# Minibinder mutations against TonB

The target is the energy transducer TonB from Xanthocytophaga.

Target sequence: MISSTQKEEYPIDTTAFTDSVAFCACFIEQIPEFPGGRWELAQYLHQNIRWPTTATDASGVVYIRFLVNTDGSISNIEVIKGIHPDFDAEAVRVVQHMPKWKPGKSYGEIIAQEYTLPIRFILSSNSPN

Starting binder: SREERAREMVEFLKEHPEEREEMIEVAREYMEVVEREMMSIERRQAMQLLEDFMRILEAGRIDILETFLQTLSPGELDLFLDIFDAFLRR

Backbone model:
């Protein structure tokens, strides 16, 4: 007897994992990636984000859009949805200081591609390690 | 909200280190679903996220887990909230 109930317990949206880039009808082989992947991105942000000194209780998500160029450099940094000028400025600062990214690829070619990075400023940053 | 639920997941894993291995097991079940049901680029992205999640839990770095979740798109974050929900149903 073969059970299939395990599949129904573990729902997944099979289309959700390319939200960070504009998806078009063109063939995308690779989206831009922080060097070393999401683990290294998380470590970079953990080590480099500083909570603004304005003593505000504001919280929310800053959405930063930027272009990952074919050489991996970052340009055109823009806050497309912010929460507070001090939080928005910190998000811009950490993106500006990022190492080069691994660029996107389409049809075997390295392409410049926009990437949107959410940075959530949640009031759990004071938790001990 | 997604943000509140993500905080609940992180706080749960801080307070219940003994449950981290069971959470990893649920993530492994999701990896099997991803392998069976997803297209190549979405599959690659989802597998990378699941692998990094499991590494973070295995290393006990819940501070990194917070930052990891804080940078996910809404759809990506929903995966990990679904993992938490599936874990709680077991």
């Amino acid at each position: 007897m073969i059970s299939s109930t395990q599949k129904e317990e573990y729902p997944i949206d099979t289309t959700a994992f390319t939200d960070s880039v504009a998806f078009c009808a063109c063939f995308i082989e690779q989206i831009p990636e922080f060097p070393g992947g999401r683990w290294e991105l998380a470590q970079y942000l953990h080590q480099n984000i500083r909570w603004p000194t304005t003593a505000t209780d504001a919280s929310g998500v800053v959405y930063i859009r930027f272009l990952v160029n074919t050489d991996g450099s970052i340009s055109n940094i823009e806050v497309i949805k912010g929460i507070h000028p001090d939080f928005d400025a910190e998000a811009v600062r950490v993106v500006q200081h990022m190492p080069k990214w691994k660029p996107g690829k389409s049809y075997g070619e390295i392409i410049a591609q926009e990437y949107t990075l959410p940075i959530r400023f949640i009031l759990s940053s004071n938790s001990p390690n | 909200s997604r943000e509140e639920r993500a905080r609940e997941m992180v706080e749960f894993l801080k307070e219940h280190p003994e449950e981290r291995e069971e959470m990893i097991e649920v993530a492994r079940e999701y990896m099997e679903v991803v392998e069976r049901e997803m297209m190549s680029i979405e599959r690659r992205q989802a597998m990378q996220l699941l692998e990094d999640f499991m590494r973070i839990l295995e290393a006990g770095r819940i501070d990194i887990l917070e930052t990891f979740l804080q940078t996910l798109s809404p759809g990506e974050l929903d995966l990990f909230l679904d993992i938490f929900d599936a874990f709680l149903r077991r």

All structures and binding changes here come from computational prediction, with nothing measured in the lab.

## Candidate 1

When Glu3 to Asp, Tyr30 to Trp and Glu37 to Thr are modeled, the complex is destabilized relative to the start, which remains the working design. Asp3 keeps the salt bridge to target Arg120 but leaves Val61. Trp30 loses tyrosine's hold on target Tyr10 and Pro11, uncharged Thr37 loses a salt bridge to target Lys7, and the binder shifts.

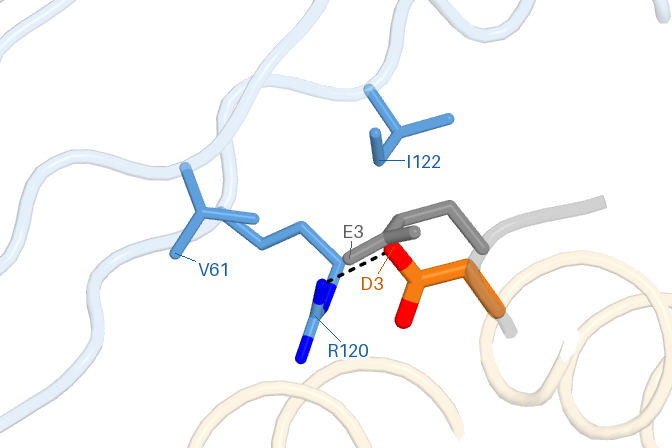
Glu3 to Asp, with the old side chain gray, the new one orange, and target Val61, Arg120 and Ile122 blue. The close-ups each come from a single predicted structure, whose polar contacts are dashed; the text follows the consensus of the predictions, so the two can differ.

## Candidate 2

Glu42 to Pro, Asp63 to Leu and Glu66 to Tyr produce much weaker predicted binding. The binder cannot be placed reliably, so causes are uncertain. Proline may disturb its third helix, and leucine cannot replace Asp63's hydrogen bond to target His46.

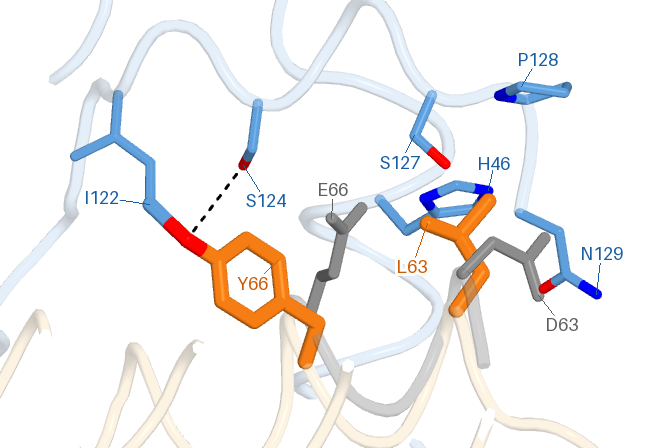
Asp63 to Leu and Glu66 to Tyr, with target His46, Ser124 and Ser127.

## Candidate 3

Predicted affinity following Arg7 to Ile, Met38 to Tyr and Asp52 to Leu turns out lower. Ile7 gains packing against target Leu123, but where flexible Met38 spans target Ile12, Thr14 and Phe17, tyrosine meets only Phe17. Leu52 cannot make aspartate's hydrogen bonds to the target backbone at Arg38 and Trp39.

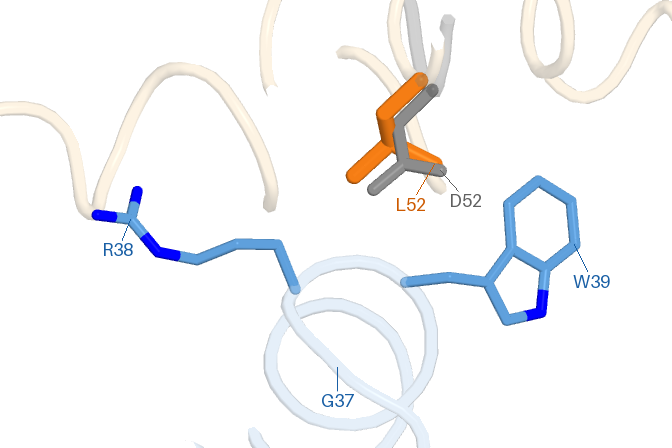
Asp52 to Leu, with target Gly37, Arg38 and Trp39.

## Candidate 4

With Val34 to Asn, Glu42 to Asn and Arg55 to Glu, the design ends up binding far worse in the model. The original residues graze target Ile12, rest on Thr18 and brush Trp39, respectively. No dependable arrangement emerges to show which change matters.

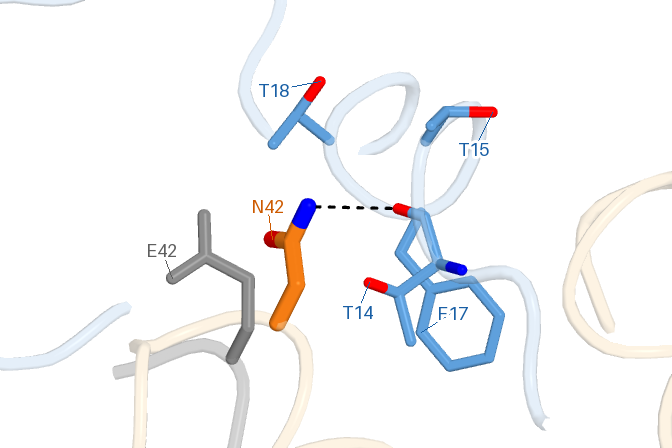
Glu42 to Asn, with target Phe17 and Thr18.

## Candidate 5

Combining Asp63 to Leu, Leu72 to Asp and Ser73 to Asp is likely very detrimental to binding. The new contacts are uncertain. Leucine again removes a hydrogen-bonding partner for target His46, and Asp73 could be repelled by nearby target Asp19.

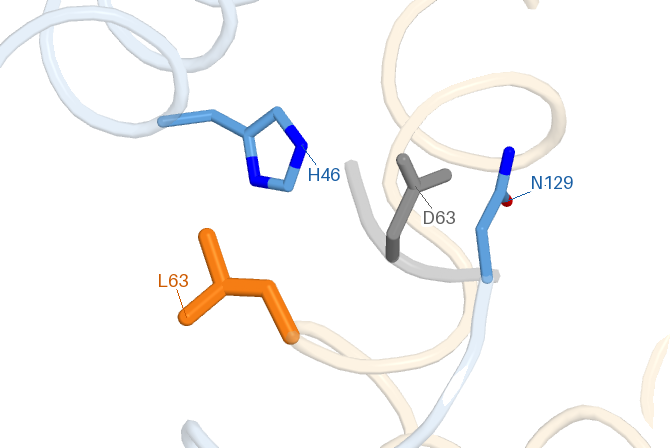
Asp63 to Leu, overlaid on the earlier design's pose, with target His46 and Asn129.

## Candidate 6

When Glu66 to Gln, Glu76 to Leu and Arg89 to Tyr are modeled, the complex is greatly destabilized. Its geometry is unreliable, but leucine cannot keep Glu76's salt bridge to target Arg38, and Arg89's hydrogen bond to the backbone of target Glu9 is probably lost too.

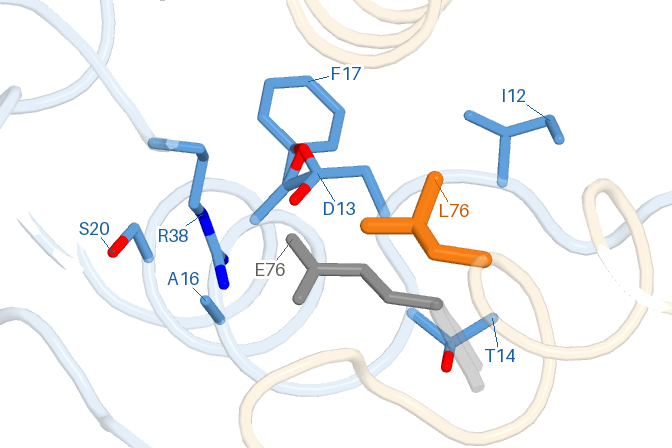
Glu76 to Leu, with target Phe17 and Arg38.

## Candidate 7

What Glu42 to Ala, Gln48 to Lys and Glu76 to His produce is much weaker predicted binding. Lys48 gains a salt bridge to target Glu33, but Ala42 nearly lets go of target Thr18. His76 trades the salt bridge with target Arg38 for a hydrogen bond to the backbone of target Phe17, while binder Gln45 and Leu49 come away from that residue. The losses apparently dominate.

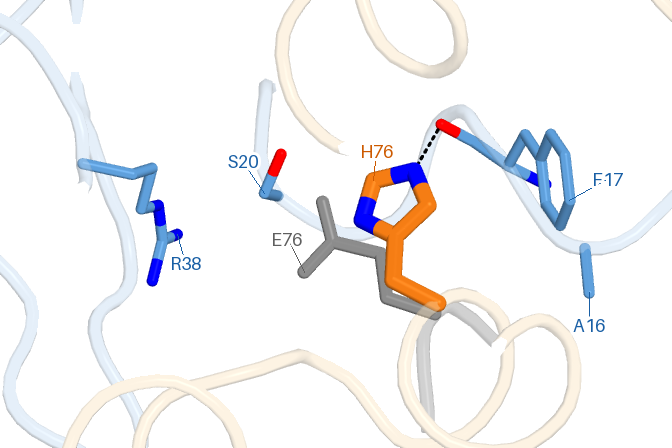
Glu76 to His, with target Phe17 and Arg38.

## Candidate 8

Computed affinity following Glu3 to Asp, Arg7 to Gln and Ile56 to Phe is higher, and this becomes the working design. Asp3 stays paired with target Arg120 and packs against Ile122 instead of Val61. Gln7 settles against target Ile122 and Ser124. Phe56 keeps isoleucine's contact with target Trp39 and also reaches Ala42, plausibly burying more nonpolar surface.

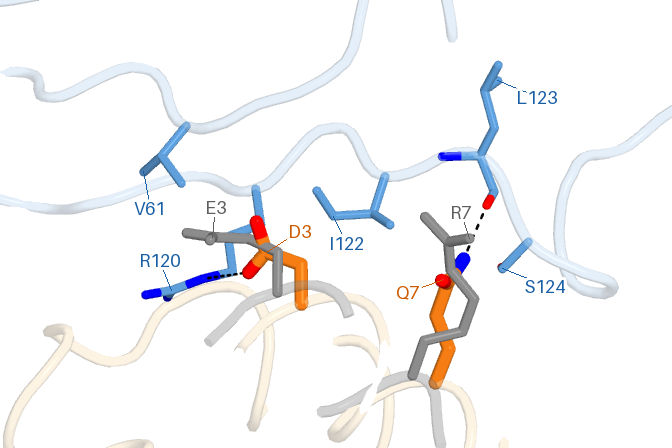
Glu3 to Asp and Arg7 to Gln, with target Arg120, Ile122 and Ser124.

## Candidate 9

As for Ile64 to Tyr and Gln70 to Asn, the design is predicted to bind better, and both are carried forward. Tyr64 stays against target Gln43 and His46, leaves Ala42 and adds a hydrogen bond to Gln47. Asn70 keeps its main-chain pairing with target Arg120, which gains hydrogen bonds to the binder backbone at Leu69 and Asn70. Either mutation could be responsible.

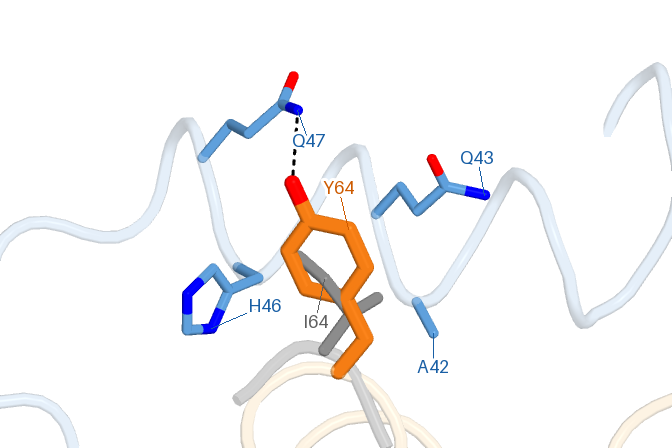
Ile64 to Tyr, with target Gln43, His46 and Gln47.

## Candidate 10

Arg44 to Asn with Glu76 to Val is likely, relative to the working design, very harmful to binding. Asn44 drops arginine's hydrogen bond to the backbone of target Glu29. Val76 lies against target Ala16 and Phe17 but cannot pair with Arg38, again suggesting that the negative charge matters.

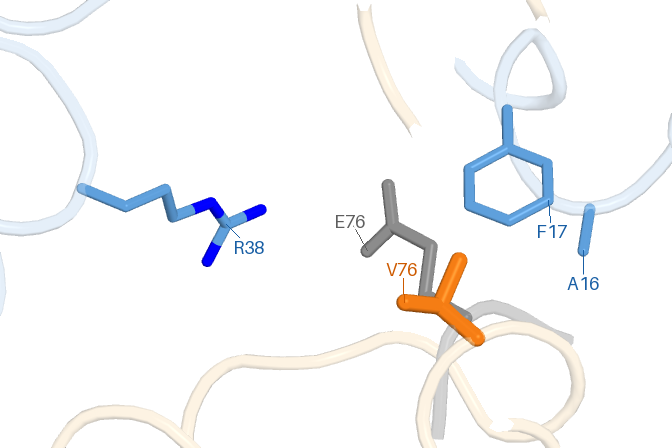
Glu76 to Val, with target Ala16, Phe17 and Arg38.

## Candidate 11

When Val33 to Arg and Leu72 to Met are modeled, the complex is destabilized. Met72 preserves the hydrogen bond from its backbone to target Arg120. Arg33 gains packing with target Ile12, but binder Glu29 and Tyr30 disengage from target Tyr10, perhaps displaced by the longer side chain.

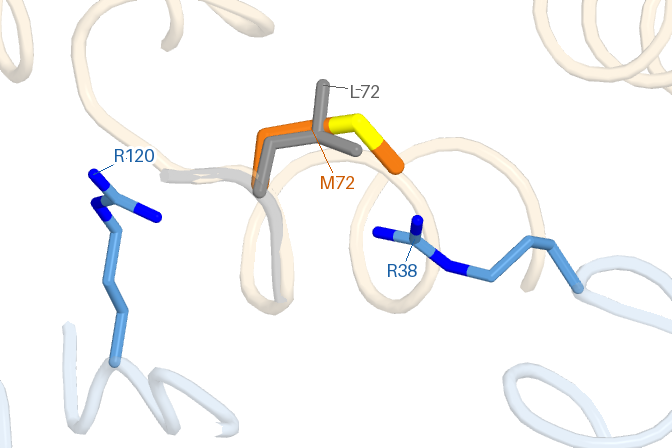
Leu72 to Met, with target Arg38 and Arg120.

## Candidate 12

Arg55 to Gly and Tyr64 to Leu produce essentially unaltered predicted binding, and neither is kept. Gly55 gives up most contact with target Trp39. Leu64 still covers target Gln43 and His46 without bonding to Gln47, suggesting that tyrosine's hydrogen bond is dispensable.

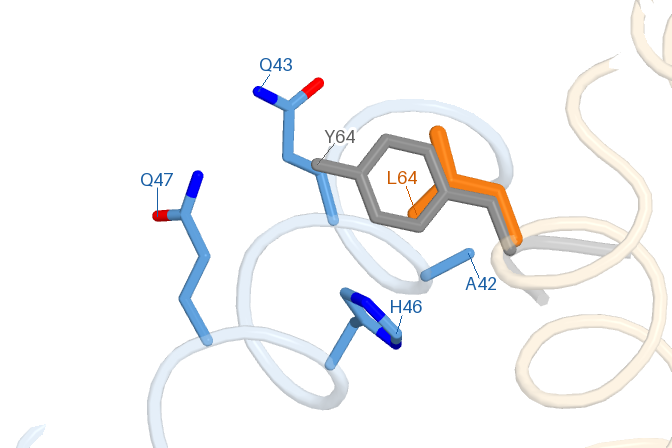
Tyr64 to Leu, with target Gln43, His46 and Gln47.

## Candidate 13

Predicted affinity following Ser73 to Val turns out lower. This loop serine hydrogen-bonds to target Asp19, whereas valine only packs against target Asp19, Ser20 and Pro118. Binder Leu69 also loses its backbone bond to target Arg120. A small hydroxyl group seems to suit this polar spot better.

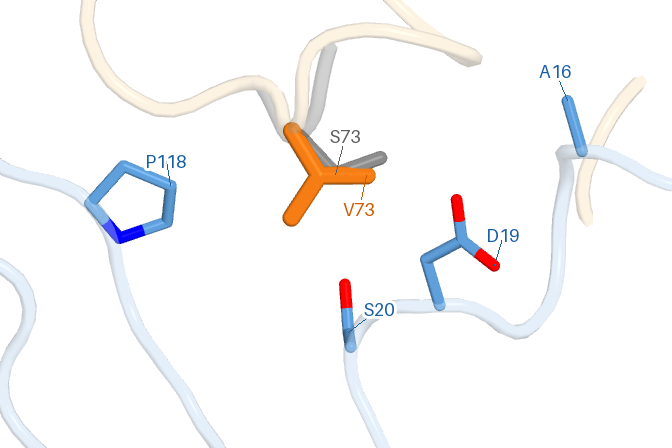
Ser73 to Val, with target Asp19, Ser20 and Pro118.

## Candidate 14

With Phe56 to Val, the design is expected to bind far worse. Valine still touches target Trp39 but falls short of Ala42, and binder Tyr64 loses its bond to target Gln47. The ring's reach appears important.

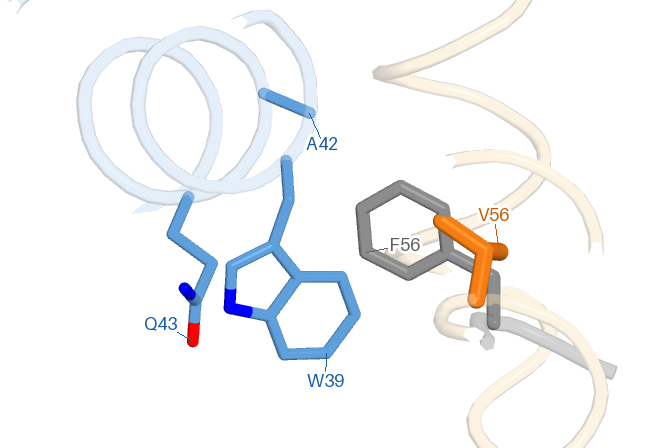
Phe56 to Val, with target Trp39, Ala42 and Gln43.

## Candidate 15

Lys14 to Leu is likely neutral for binding and is not retained. Neither side chain makes lasting contact with the target from this spot on the binder's first helix, which probably explains the tolerance.

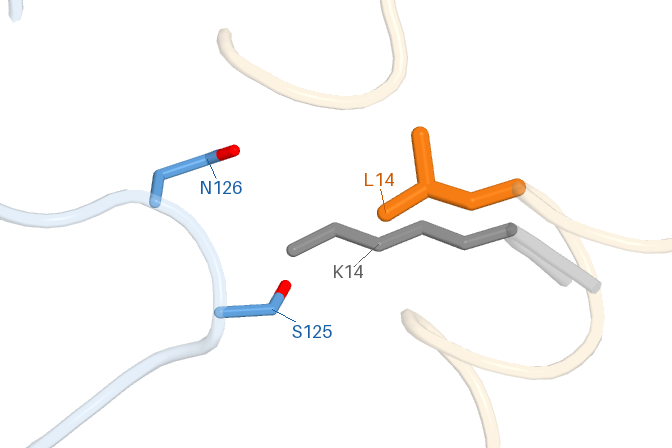
Lys14 to Leu, with target Ser125 and Asn126.

## Candidate 16

When Phe56 to Met is modeled, the complex is destabilized. Like valine, methionine keeps target Trp39 and loses Ala42. The penalty is smaller, possibly because methionine replaces more of the ring's bulk.

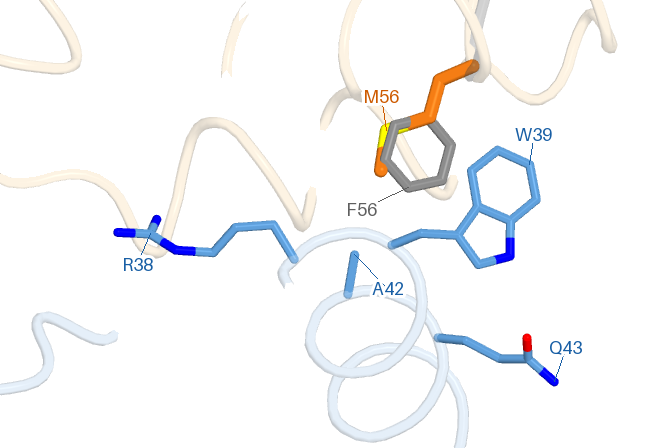
Phe56 to Met, with target Trp39, Ala42 and Gln43.

## Candidate 17

What Arg89 to Tyr produces is much weaker predicted binding. The hydrogen bond to the backbone of target Glu9 disappears, the binder shifts, and its Tyr30 releases target Tyr10 and Pro11. Arginine, a long hydrogen-bond donor, may anchor this end of the interface.

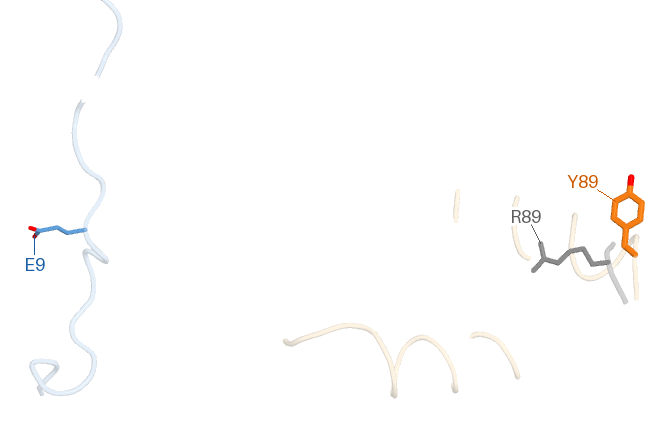
Arg89 to Tyr, with target Glu9.

## Candidate 18

Computed affinity following Thr71 to Ile is higher, and the mutation joins the working design. Threonine, in the binder's fourth helix, only skims the surface, whereas isoleucine nestles against target Leu41, Ala42 and Leu45. A larger, nonpolar side chain seems to match this hydrophobic helix face.

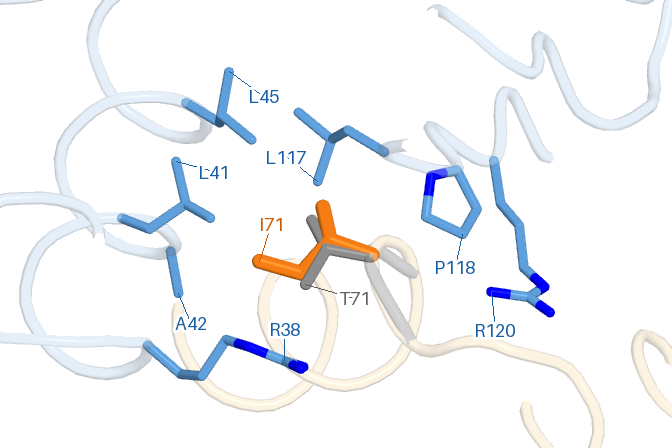
Thr71 to Ile, with target Leu41, Ala42 and Leu45.

## Candidate 19

As for Glu29 to Arg, Glu32 to Lys and Glu66 to Gln, the design is predicted to bind about as well as before, and none is kept. Arg29 stays against target Tyr10 and adds a hydrogen bond to it. Lys32 makes no lasting contact and Gln66 merely brushes target Ser124, so these charges may matter little.

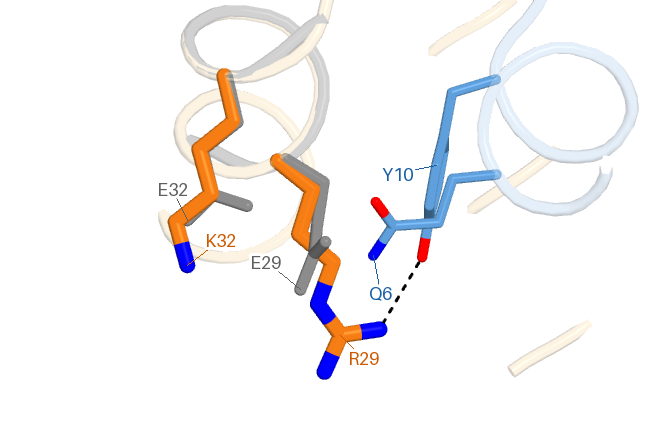
Glu29 to Arg and Glu32 to Lys, with target Gln6 and Tyr10.

## What the predictions favor

The best design overall is candidate 18, predicted to bind far better than the start, with a confidently modeled interface. It carries Glu3 to Asp, Arg7 to Gln, Ile56 to Phe, Ile64 to Tyr, Gln70 to Asn and Thr71 to Ile.

Final binder: SRDERAQEMVEFLKEHPEEREEMIEVAREYMEVVEREMMSIERRQAMQLLEDFMRFLEAGRIDYLETFLNILSPGELDLFLDIFDAFLRR

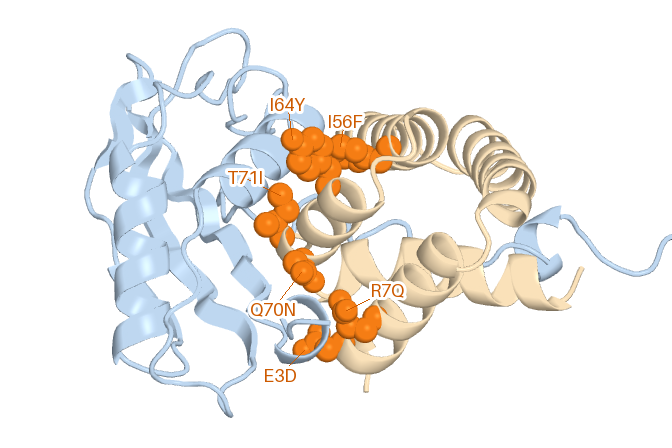
The final complex, with the target pale blue, the binder pale orange and the mutated side chains as orange spheres.

The predictions favor nonpolar bulk against the target helix bearing Trp39, Leu41, Ala42 and Leu45: phenylalanine at binder position 56 and isoleucine at 71. They also favor polar anchors, with binder Ser73 bonding to target Asp19 and binder Arg89 to the backbone of target Glu9. Single mutations support each of these choices.

Combined mutations suggest, less firmly, keeping binder Glu76 paired with target Arg38, binder Tyr30 on target Tyr10 and Pro11, and binder Met38 and Glu42 along the target loop around Phe17 and Thr18. The favored designs also hold target Arg120 with an acid at binder position 3 and backbone groups at 69, 70 and 72. Binder positions 14, 29, 32, 55 and 64 appear more tolerant.

The changes to avoid, on these predictions, are shrinking binder Phe56, replacing the polar anchors with side chains that offer only packing, and loosening the hold on target Tyr10 and Pro11.